The target was dihydrofolate reductase from Eubacteriales.

Target sequence: MFQVVAVDKNWGIGNDGNLLFHISEDLKNFRRLTTGKTVILGRKTLATFPNGAPLKNRRNIILSRDESYTANGADVARSVEDAVNLLKDEDSDNICVIGGESIYKQMLPLCDTAIVTKIDSQAEKSDKFFPNLDENEEWYLAEESEVMEENGIKFRFCTYKRK

Starting minibinder sequence: MSLPELLEAIRRAGELFLAYGGSEENAVAALKKLLSKNGFNARDIAGNIYEALEKNFDEQYSKEEIKRIHRKVLQ

Predicted starting complex, target first:
Amino acid sequence: MFQVVAVDKNWGIGNDGNLLFHISEDLKNFRRLTTGKTVILGRKTLATFPNGAPLKNRRNIILSRDESYTANGADVARSVEDAVNLLKDEDSDNICVIGGESIYKQMLPLCDTAIVTKIDSQAEKSDKFFPNLDENEEWYLAEESEVMEENGIKFRFCTYKRK
Amino acid sequence: MSLPELLEAIRRAGELFLAYGGSEENAVAALKKLLSKNGFNARDIAGNIYEALEKNFDEQYSKEEIKRIHRKVLQ
């Protein structure tokens, strides 16, 4: 099981339900990594998608403890344990956590890989964060792309693995 | 929001639809919301919208789908 996330210099991932930065190569990378796979996300993250719709060409699992919550075109898991049970027969390399903050944090112990877009900029404001893997002794930077630049914003793709 | 800023927002929406695989109906709904939230009347800028869709949505949607999206956004 792996995670996919873009972070600023302070491991910020969003502000007021919005992405901190719009980077075309990051969106292409996200599509490539997640298409044909199972994605796990929270209600708030689903609500940020165009028209609040589940991602096409991917199995969407919404993690929500609210027993009244339903989502057309997606499965709902009421706990991390429920999500694991739904996916017990699926290849763990085909299961990907895509946010938000609470879901990343809850599911990180079950993941062996995090594909992190590190944006070499700091957003003026961020209210959601990804756990700082550079300060986590259980994780190490396994791979790092060359630095890319788009519209004056430098970034690189980083693969973190569990020790 | 100015017209150039709106057209940039439409370009960015095209990249999100490519990444997320949005349906024609989802694209129409999202574009209508973007226009109304920012005080634009789609019919007043119909040509600018069509050019932005044709330029930026062509990887996600066929030419025929782009024409339908444009027509429905104006409704």

All structures and binding effects described here were predicted by computation, and none was measured in a laboratory.

## Trial 1: positions 15, 18 and 20

The binder received three edits in its first helix: glutamate 15 to aspartate, leucine 18 to tyrosine and tyrosine 20 to threonine. Together they were expected to enhance affinity greatly over the starting design.

Asp15 kept the hydrogen bonds to the target's His22 and Ser24 and now packed against both. Where Leu18 had rested only on target Arg31, Tyr18 also reached Lys28 and added a backbone hydrogen bond with Arg31, a plausible fit for a ring lying along two long basic side chains. Thr20 gave up target Phe30 but retained Phe49, Pro50 and Leu55, along with backbone hydrogen bonds to Lys56 and Arg58.

Elsewhere, binder Glu59 gained a salt bridge to target Lys28, Gln60 a hydrogen bond to target Arg31, and Asn26 a backbone hydrogen bond to target Asn51. No single edit could be credited. All three were carried forward into the reference, the best design at any given point.

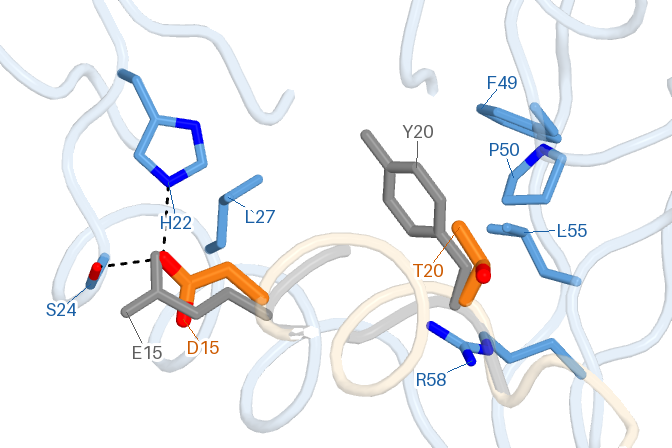
Tyrosine 20 to threonine and glutamate 15 to aspartate, with old side chains gray, new ones orange and target residues, including His22, Ser24, Phe49 and Pro50, blue. Only one of the repeated predictions is pictured each time, with dashes for its possible hydrogen bonds; the text counts only contacts that most of the models share.

## Trial 2: positions 18, 19 and 59

Tyrosine 18 to phenylalanine, alanine 19 to methionine and glutamate 59 to aspartate were expected to reduce affinity sharply. The variant could not be placed reliably on the target, so its contacts were unknown. In the reference, Ala19 sat against target Leu27 with its backbone bonded to Arg58. Methionine may have crowded that close approach, although it was not tested alone.

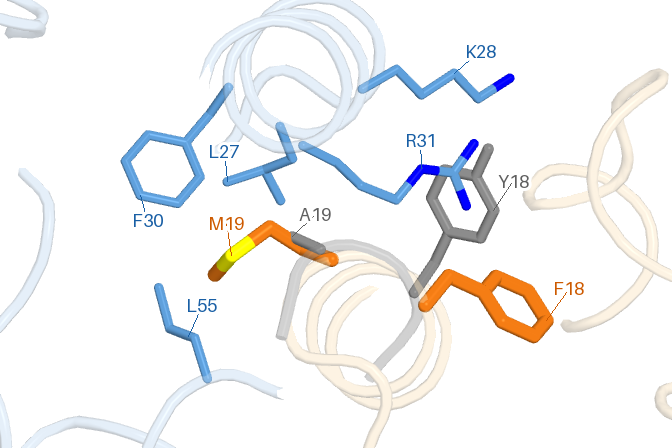
Alanine 19 to methionine and tyrosine 18 to phenylalanine, near target Leu27, Lys28 and Arg31.

## Trial 3: position 18

On its own, tyrosine 18 to phenylalanine was expected to reduce affinity. Like tyrosine, Phe18 lay against target Lys28 and Arg31 and made the backbone hydrogen bond, so the contacts did not explain the loss. The hydroxyl perhaps suited these charged surroundings better than a bare ring.

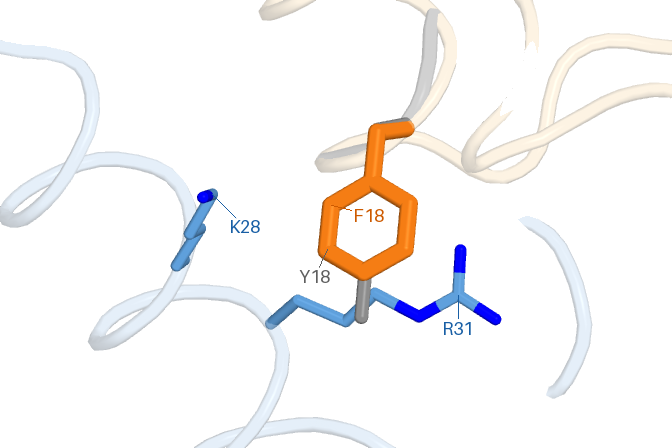
Tyrosine 18 to phenylalanine, beside target Lys28 and Arg31.

## Trial 4: position 12

Changing arginine 12 to threonine was expected to reduce affinity severely. Arg12 had leaned on the target's His22, and no dependable binding mode emerged with threonine. A short, beta-branched side chain probably struggled to reach the histidine, and it is also less favorable in a helix.

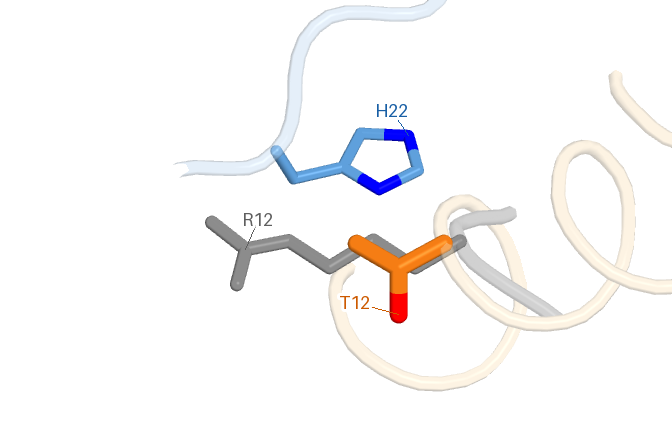
Arginine 12 to threonine, next to target His22.

## Trial 5: position 12

With arginine 12 to leucine, a reduction in affinity was expected. Leu12 still met target His22, and binder Asp15 picked up a contact with target Leu27. The loss was milder than with threonine, suggesting that leucine supplied some of the packing, while arginine's length or its flat, charged end offered something more.

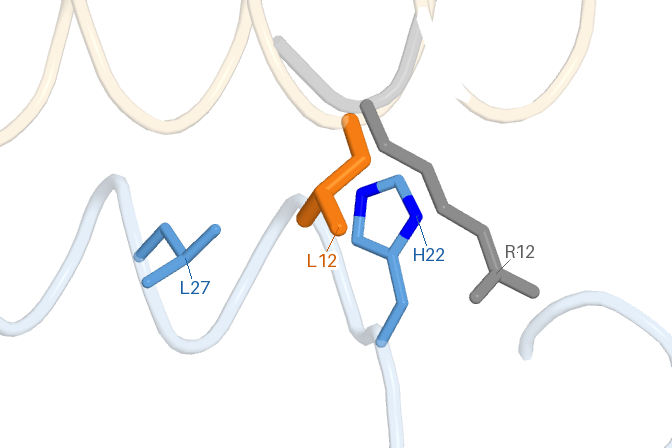
Arginine 12 to leucine, with target His22 and Leu27.

## Trial 6: position 19

Alanine 19 to tyrosine was expected to reduce affinity by a wide margin. The alanine's contacts with target Leu27 and Arg58 gave way to a complex too uncertain to interpret. As a single edit, this pointed to a size limit: where the binder's backbone came close enough to bond to the target, there was probably little room for a ring.

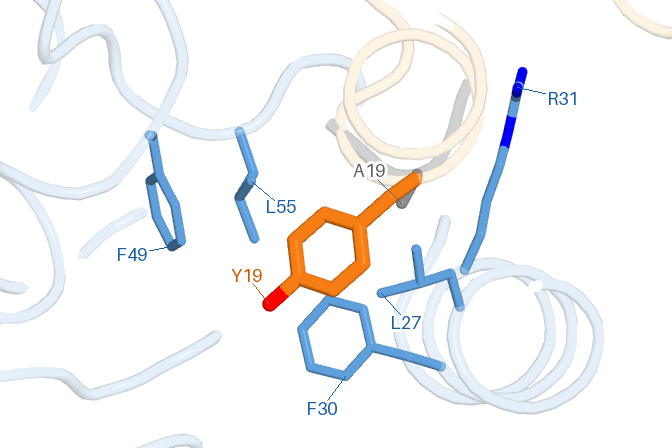
Alanine 19 to tyrosine, among target Leu27, Phe30, Arg31, Phe49 and Leu55.

## Trial 7: positions 6, 12 and 48

This trial combined leucine 6 to isoleucine, arginine 12 to lysine and asparagine 48 to glutamate, and was expected to reduce affinity greatly. No trustworthy placement was found. Of the original residues, only Arg12 had made steady contact, with target His22. Lysine preserved its charge but not its shape, while the other edits might have disturbed the binder's own helices, so the cause remained open.

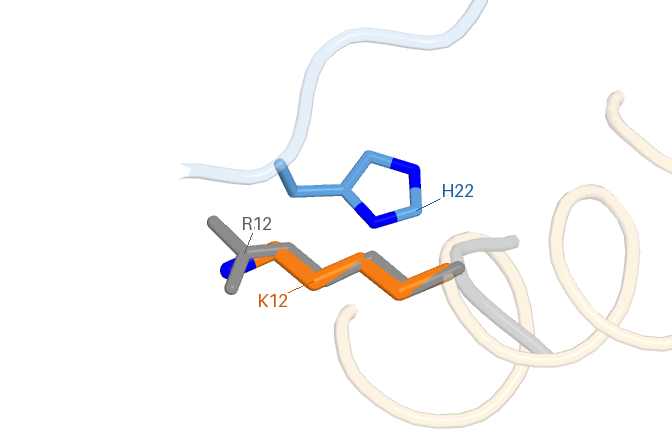
Arginine 12 to lysine, beside target His22.

## Trial 8: positions 11 and 16

A large reduction in affinity was expected from arginine 11 to leucine together with leucine 16 to tyrosine. In the reference, Arg11 hydrogen-bonded to target Ser24, while Leu16 only grazed target Leu27 and Pro50. The variant's position was unresolved. A leucine side chain could not supply that hydrogen bond, and tyrosine may have been too bulky, so either could have contributed.

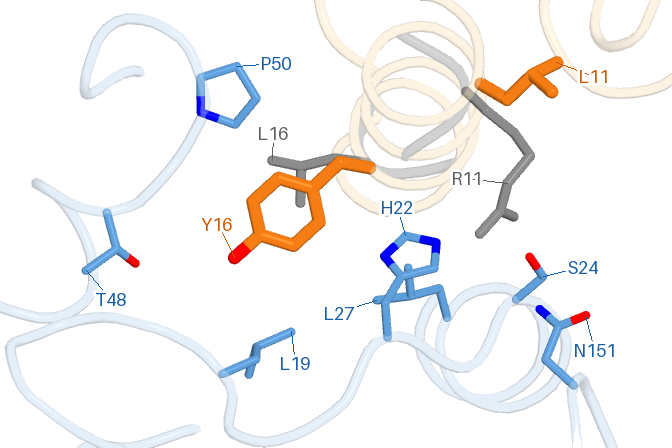
Leucine 16 to tyrosine and arginine 11 to leucine, near target His22, Ser24, Leu27 and Pro50.

## Trial 9: positions 11 and 19

Arginine 11 to methionine was paired with alanine 19 to isoleucine, and the pair was expected to reduce affinity steeply. The prediction gave no convincing complex. Methionine lacked arginine's donor groups for target Ser24, and isoleucine brought a branched side chain to the spot beside target Leu27. Crowding at binder position 19 was again plausible, though not isolated.

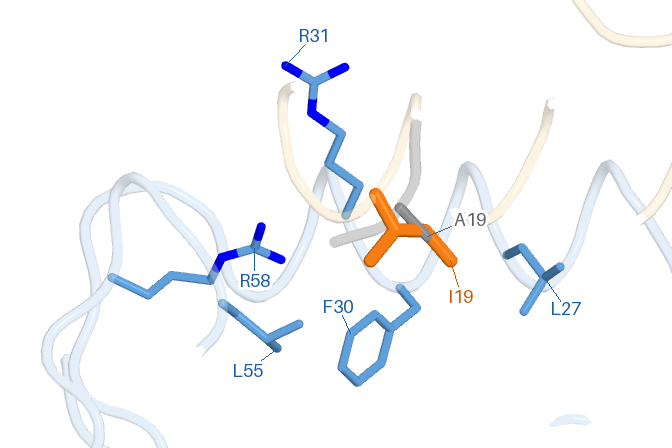
Alanine 19 to isoleucine, with target Leu27, Phe30, Arg31, Leu55 and Arg58.

## Trial 10: positions 19, 26 and 59

Alanine 19 to tyrosine, asparagine 26 to tyrosine and glutamate 59 to aspartate were together expected to reduce affinity greatly. The original residues had engaged target Leu27, Asn51 and Lys28 respectively, but the new contacts could not be assigned. Tyr19 had produced a large predicted loss by itself, so little could be learned about its companions.

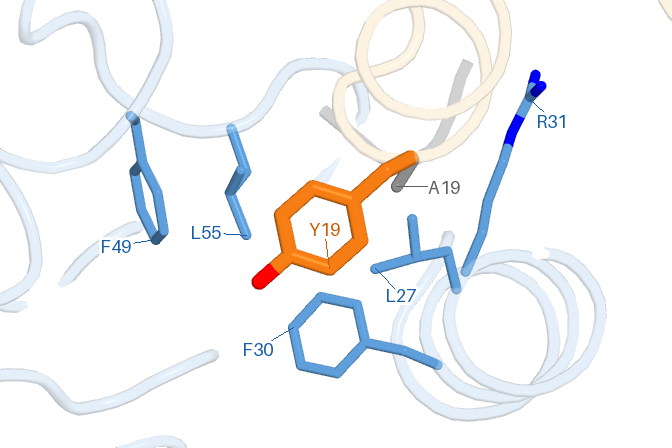
Alanine 19 to tyrosine, shown with target Leu27, Phe30, Arg31, Phe49 and Leu55.

## Trial 11: positions 12, 15 and 16

For arginine 12 to leucine, aspartate 15 to serine and leucine 16 to tyrosine, the expectation was sharply reduced affinity. The binder had no well-defined seat on the target. Leu12 had already been unfavorable alone, and serine was probably less able than aspartate to bridge target His22 and Ser24. Tyr16 was a suspect, as in trial 8, but its share could not be separated.

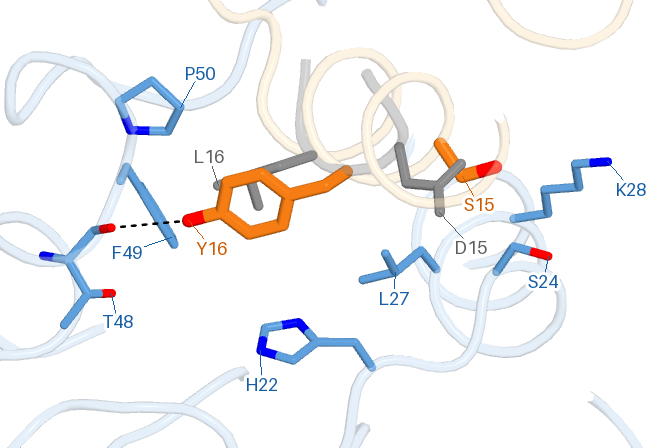
Aspartate 15 to serine and leucine 16 to tyrosine, near target His22, Ser24, Leu27 and Pro50.

## Trial 12: positions 17 and 58

Phenylalanine 17 to alanine and aspartate 58 to serine were expected to enhance affinity, and both entered the reference. Phe17 had packed against target Pro50, whereas Ala17 made no lasting contact. Binder position 58, in a loop, had no steady partner before or after, and Asn26 lost its backbone hydrogen bond to target Asn51.

The contacts therefore did not account for the gain. Removing a bulky ring might have eased the fit, or removing a charge might have helped the loop.

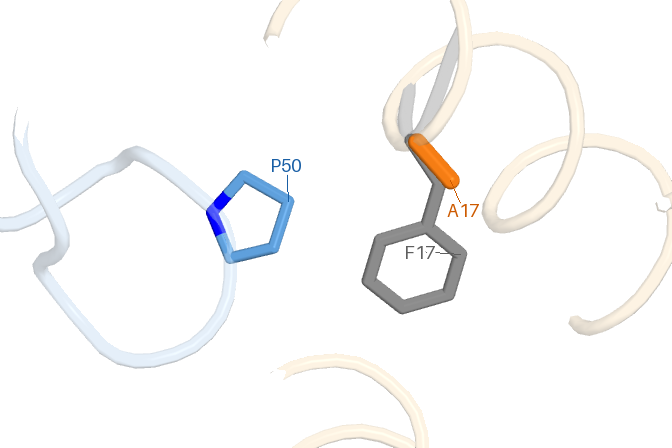
Phenylalanine 17 to alanine, beside target Pro50.

## Trial 13: position 22

Glycine 22 to alanine, in the loop after the binder's first helix, was expected to enhance affinity greatly. Glycine had made no steady contact, but the new methyl group rested on target Pro50. Binder Leu16 traded target Leu27 for the same proline, and Ala30 in the binder's second helix joined them.

The proline's nonpolar ring thus became more enclosed, which probably explained much of the gain. Alanine may also have stiffened the loop. This edit was carried forward.

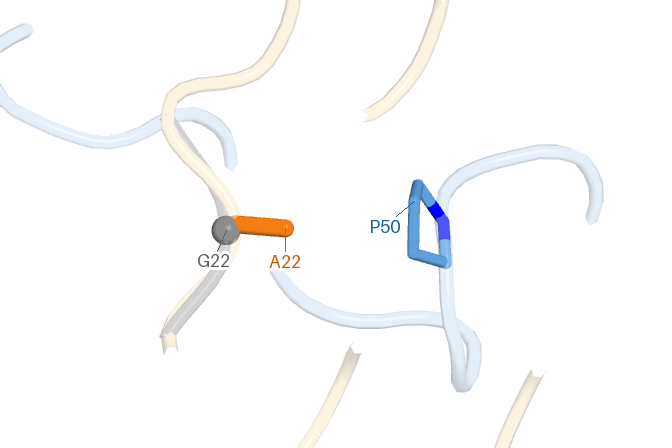
Glycine 22 to alanine, next to target Pro50.

## Trial 14: position 15

Aspartate 15 to phenylalanine was expected to reduce affinity relative to the new reference. The ring packed against target Ser24 and Leu27, but the aspartate's hydrogen bonds to His22 and Ser24 disappeared, as did the bond from binder Arg11 to target Ser24. Nonpolar contact apparently could not compensate at this polar patch.

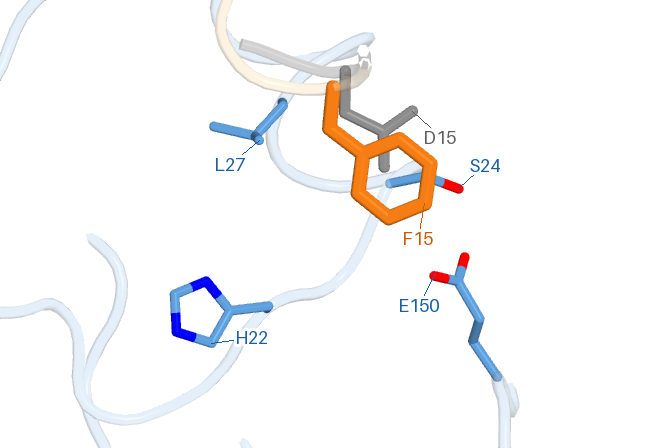
Aspartate 15 to phenylalanine, with target His22, Ser24, Leu27 and Glu150.

## Trial 15: positions 17, 26 and 59

The edits were alanine 17 to glycine, asparagine 26 to histidine and glutamate 59 to asparagine, with reduced affinity expected. Gly17, like alanine, merely brushed target Pro50. His26 touched target Asn51 and Ala53 but lacked the asparagine's hydrogen bond to Asn51, and neutral Asn59 left only a glancing contact in place of the salt bridge to target Lys28. Either polar loss could have mattered, as could glycine's tendency to loosen a helix.

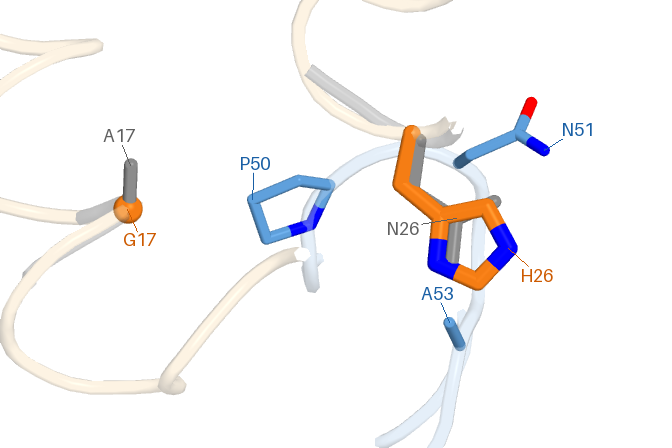
Asparagine 26 to histidine and alanine 17 to glycine, near target Pro50, Asn51 and Ala53.

## Trial 16: positions 12, 18 and 20

Taken together, arginine 12 to lysine, tyrosine 18 to alanine and threonine 20 to serine were expected to reduce affinity. Lys12 stayed against target His22, so lysine there did not always unsettle the complex. Ala18 lost the packing on target Lys28 and Arg31, and binder Glu59 lost its salt bridge. Ser20 kept target Phe49 but released Pro50 and Leu55. The backbone hydrogen bonds survived at both positions, suggesting that the missing side-chain contacts were responsible.

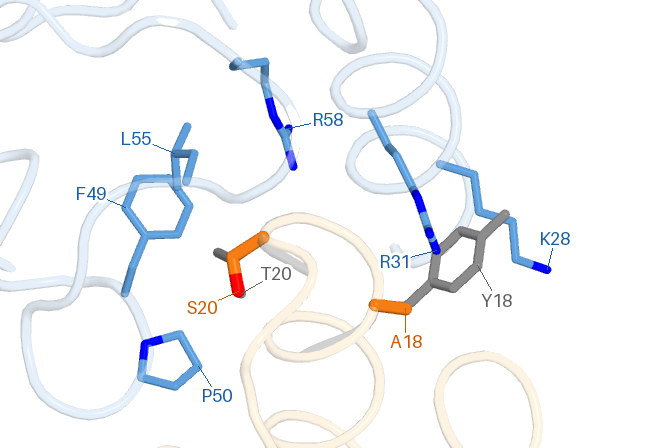
Threonine 20 to serine and tyrosine 18 to alanine, with target Lys28, Arg31, Phe49, Pro50 and Leu55.

## Trial 17: positions 11, 16 and 60

Arginine 11 to glutamate, leucine 16 to lysine and glutamine 60 to lysine were expected to reduce affinity severely. No reliable arrangement was obtained, but each edit had a possible cost. Glutamate reversed the charge beside target Ser24, Lys16 put a charge where leucine had covered target Pro50, and Lys60 replaced a hydrogen-bond partner of target Arg31 with a like charge.

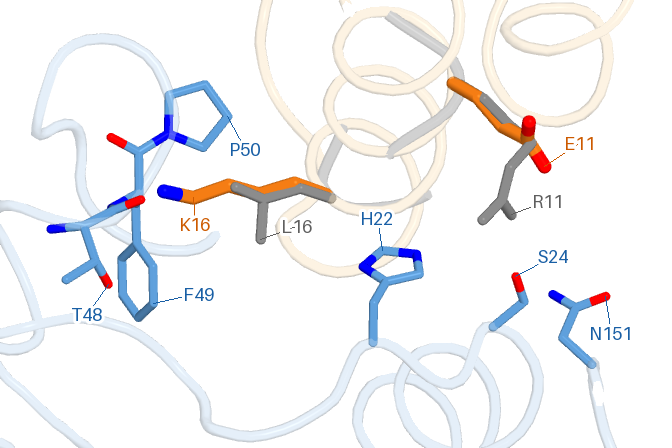
Leucine 16 to lysine and arginine 11 to glutamate, overlaid on the reference's pose near target Ser24 and Pro50.

## Trial 18: positions 15, 18 and 20

With aspartate 15 to glutamine, tyrosine 18 to lysine and threonine 20 to tryptophan, affinity was expected to be much reduced. How the variant would sit was unclear. Lys18 may have been repelled by target Lys28 and Arg31, and Gln15 may have fitted target His22 and Ser24 less well. Tryptophan could have crowded target Phe49 and Leu55, although the starting design had accommodated a tyrosine there.

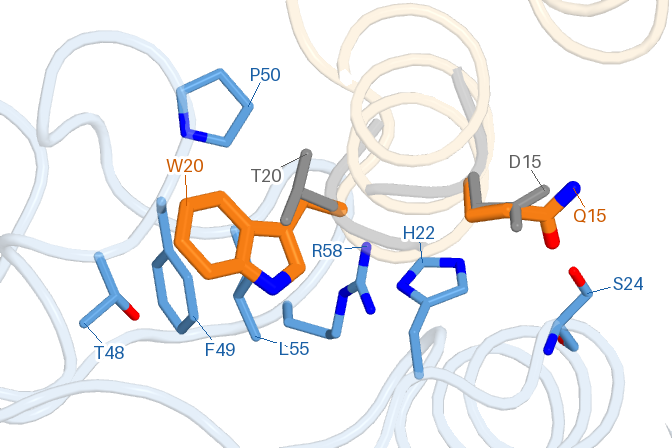
Threonine 20 to tryptophan and aspartate 15 to glutamine, superimposed on the reference's pose near target His22, Ser24, Phe49 and Leu55.

## Trial 19: position 59

Glutamate 59 to aspartate was expected to leave affinity essentially unchanged, and the reference kept its glutamate. The shorter acid still formed the salt bridge with target Lys28, so charge seemed to matter more than length in this loop. That made the edit an unlikely cause of the losses in trials 2 and 10, though those used an earlier reference.

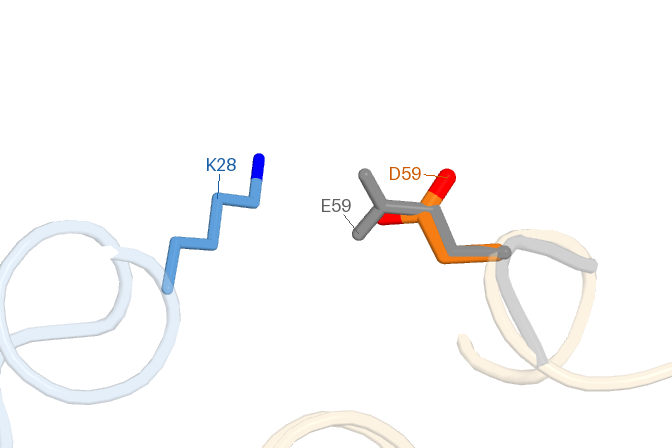
Glutamate 59 to aspartate, beside target Lys28.

## The design and the target's preferences

The best design came from trial 13 and was expected to have greatly enhanced affinity over the start. It carried glutamate 15 to aspartate, phenylalanine 17 to alanine, leucine 18 to tyrosine, tyrosine 20 to threonine, glycine 22 to alanine and aspartate 58 to serine.

Final sequence: MSLPELLEAIRRAGDLAYATGASEENAVAALKKLLSKNGFNARDIAGNIYEALEKNFSEQYSKEEIKRIHRKVLQ

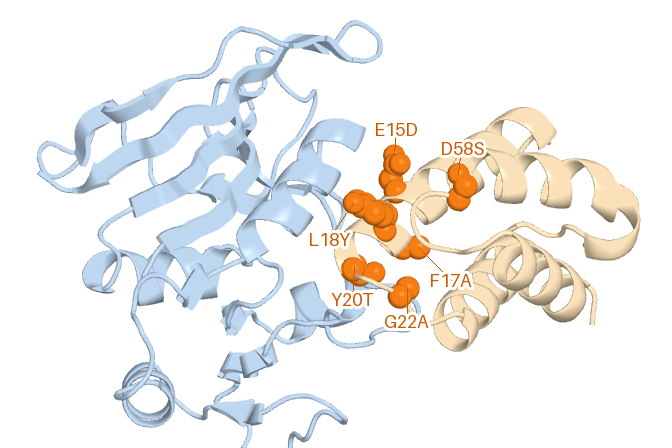
The whole final complex, with the target pale blue, the binder pale orange and side chains that differ from the start as orange spheres.

The predictions favored an interface carried mainly by the binder's first helix. Facing the target's His22 and Ser24, they preferred arginines at binder positions 11 and 12 and a hydrogen-bonding aspartate at 15. Further along, they favored Tyr18, hydroxyl included, against target Lys28 and Arg31, then a small Ala19 against target Leu27. A compact Thr20 covered target Phe49, Pro50 and Leu55 while its backbone bonded to Lys56 and Arg58.

Around target Pro50, the predictions favored modest nonpolar side chains, namely binder Leu16, Ala22 and Ala30, with the clearest evidence for Ala22. Polar support came from binder Asn26 to target Asn51, from Gln60 to target Arg31, and from either acid at binder position 59 to target Lys28.

Single edits argued against tyrosine at binder position 19, threonine or leucine at 12, and phenylalanine at 15 or 18. With less certainty, the combined edits also warned against other large residues at 19, a ring or a charge at 16, loss of the hydrogen-bond donor at 11, trimming 18 or 20, and positive charge facing the target's Lys28 and Arg31.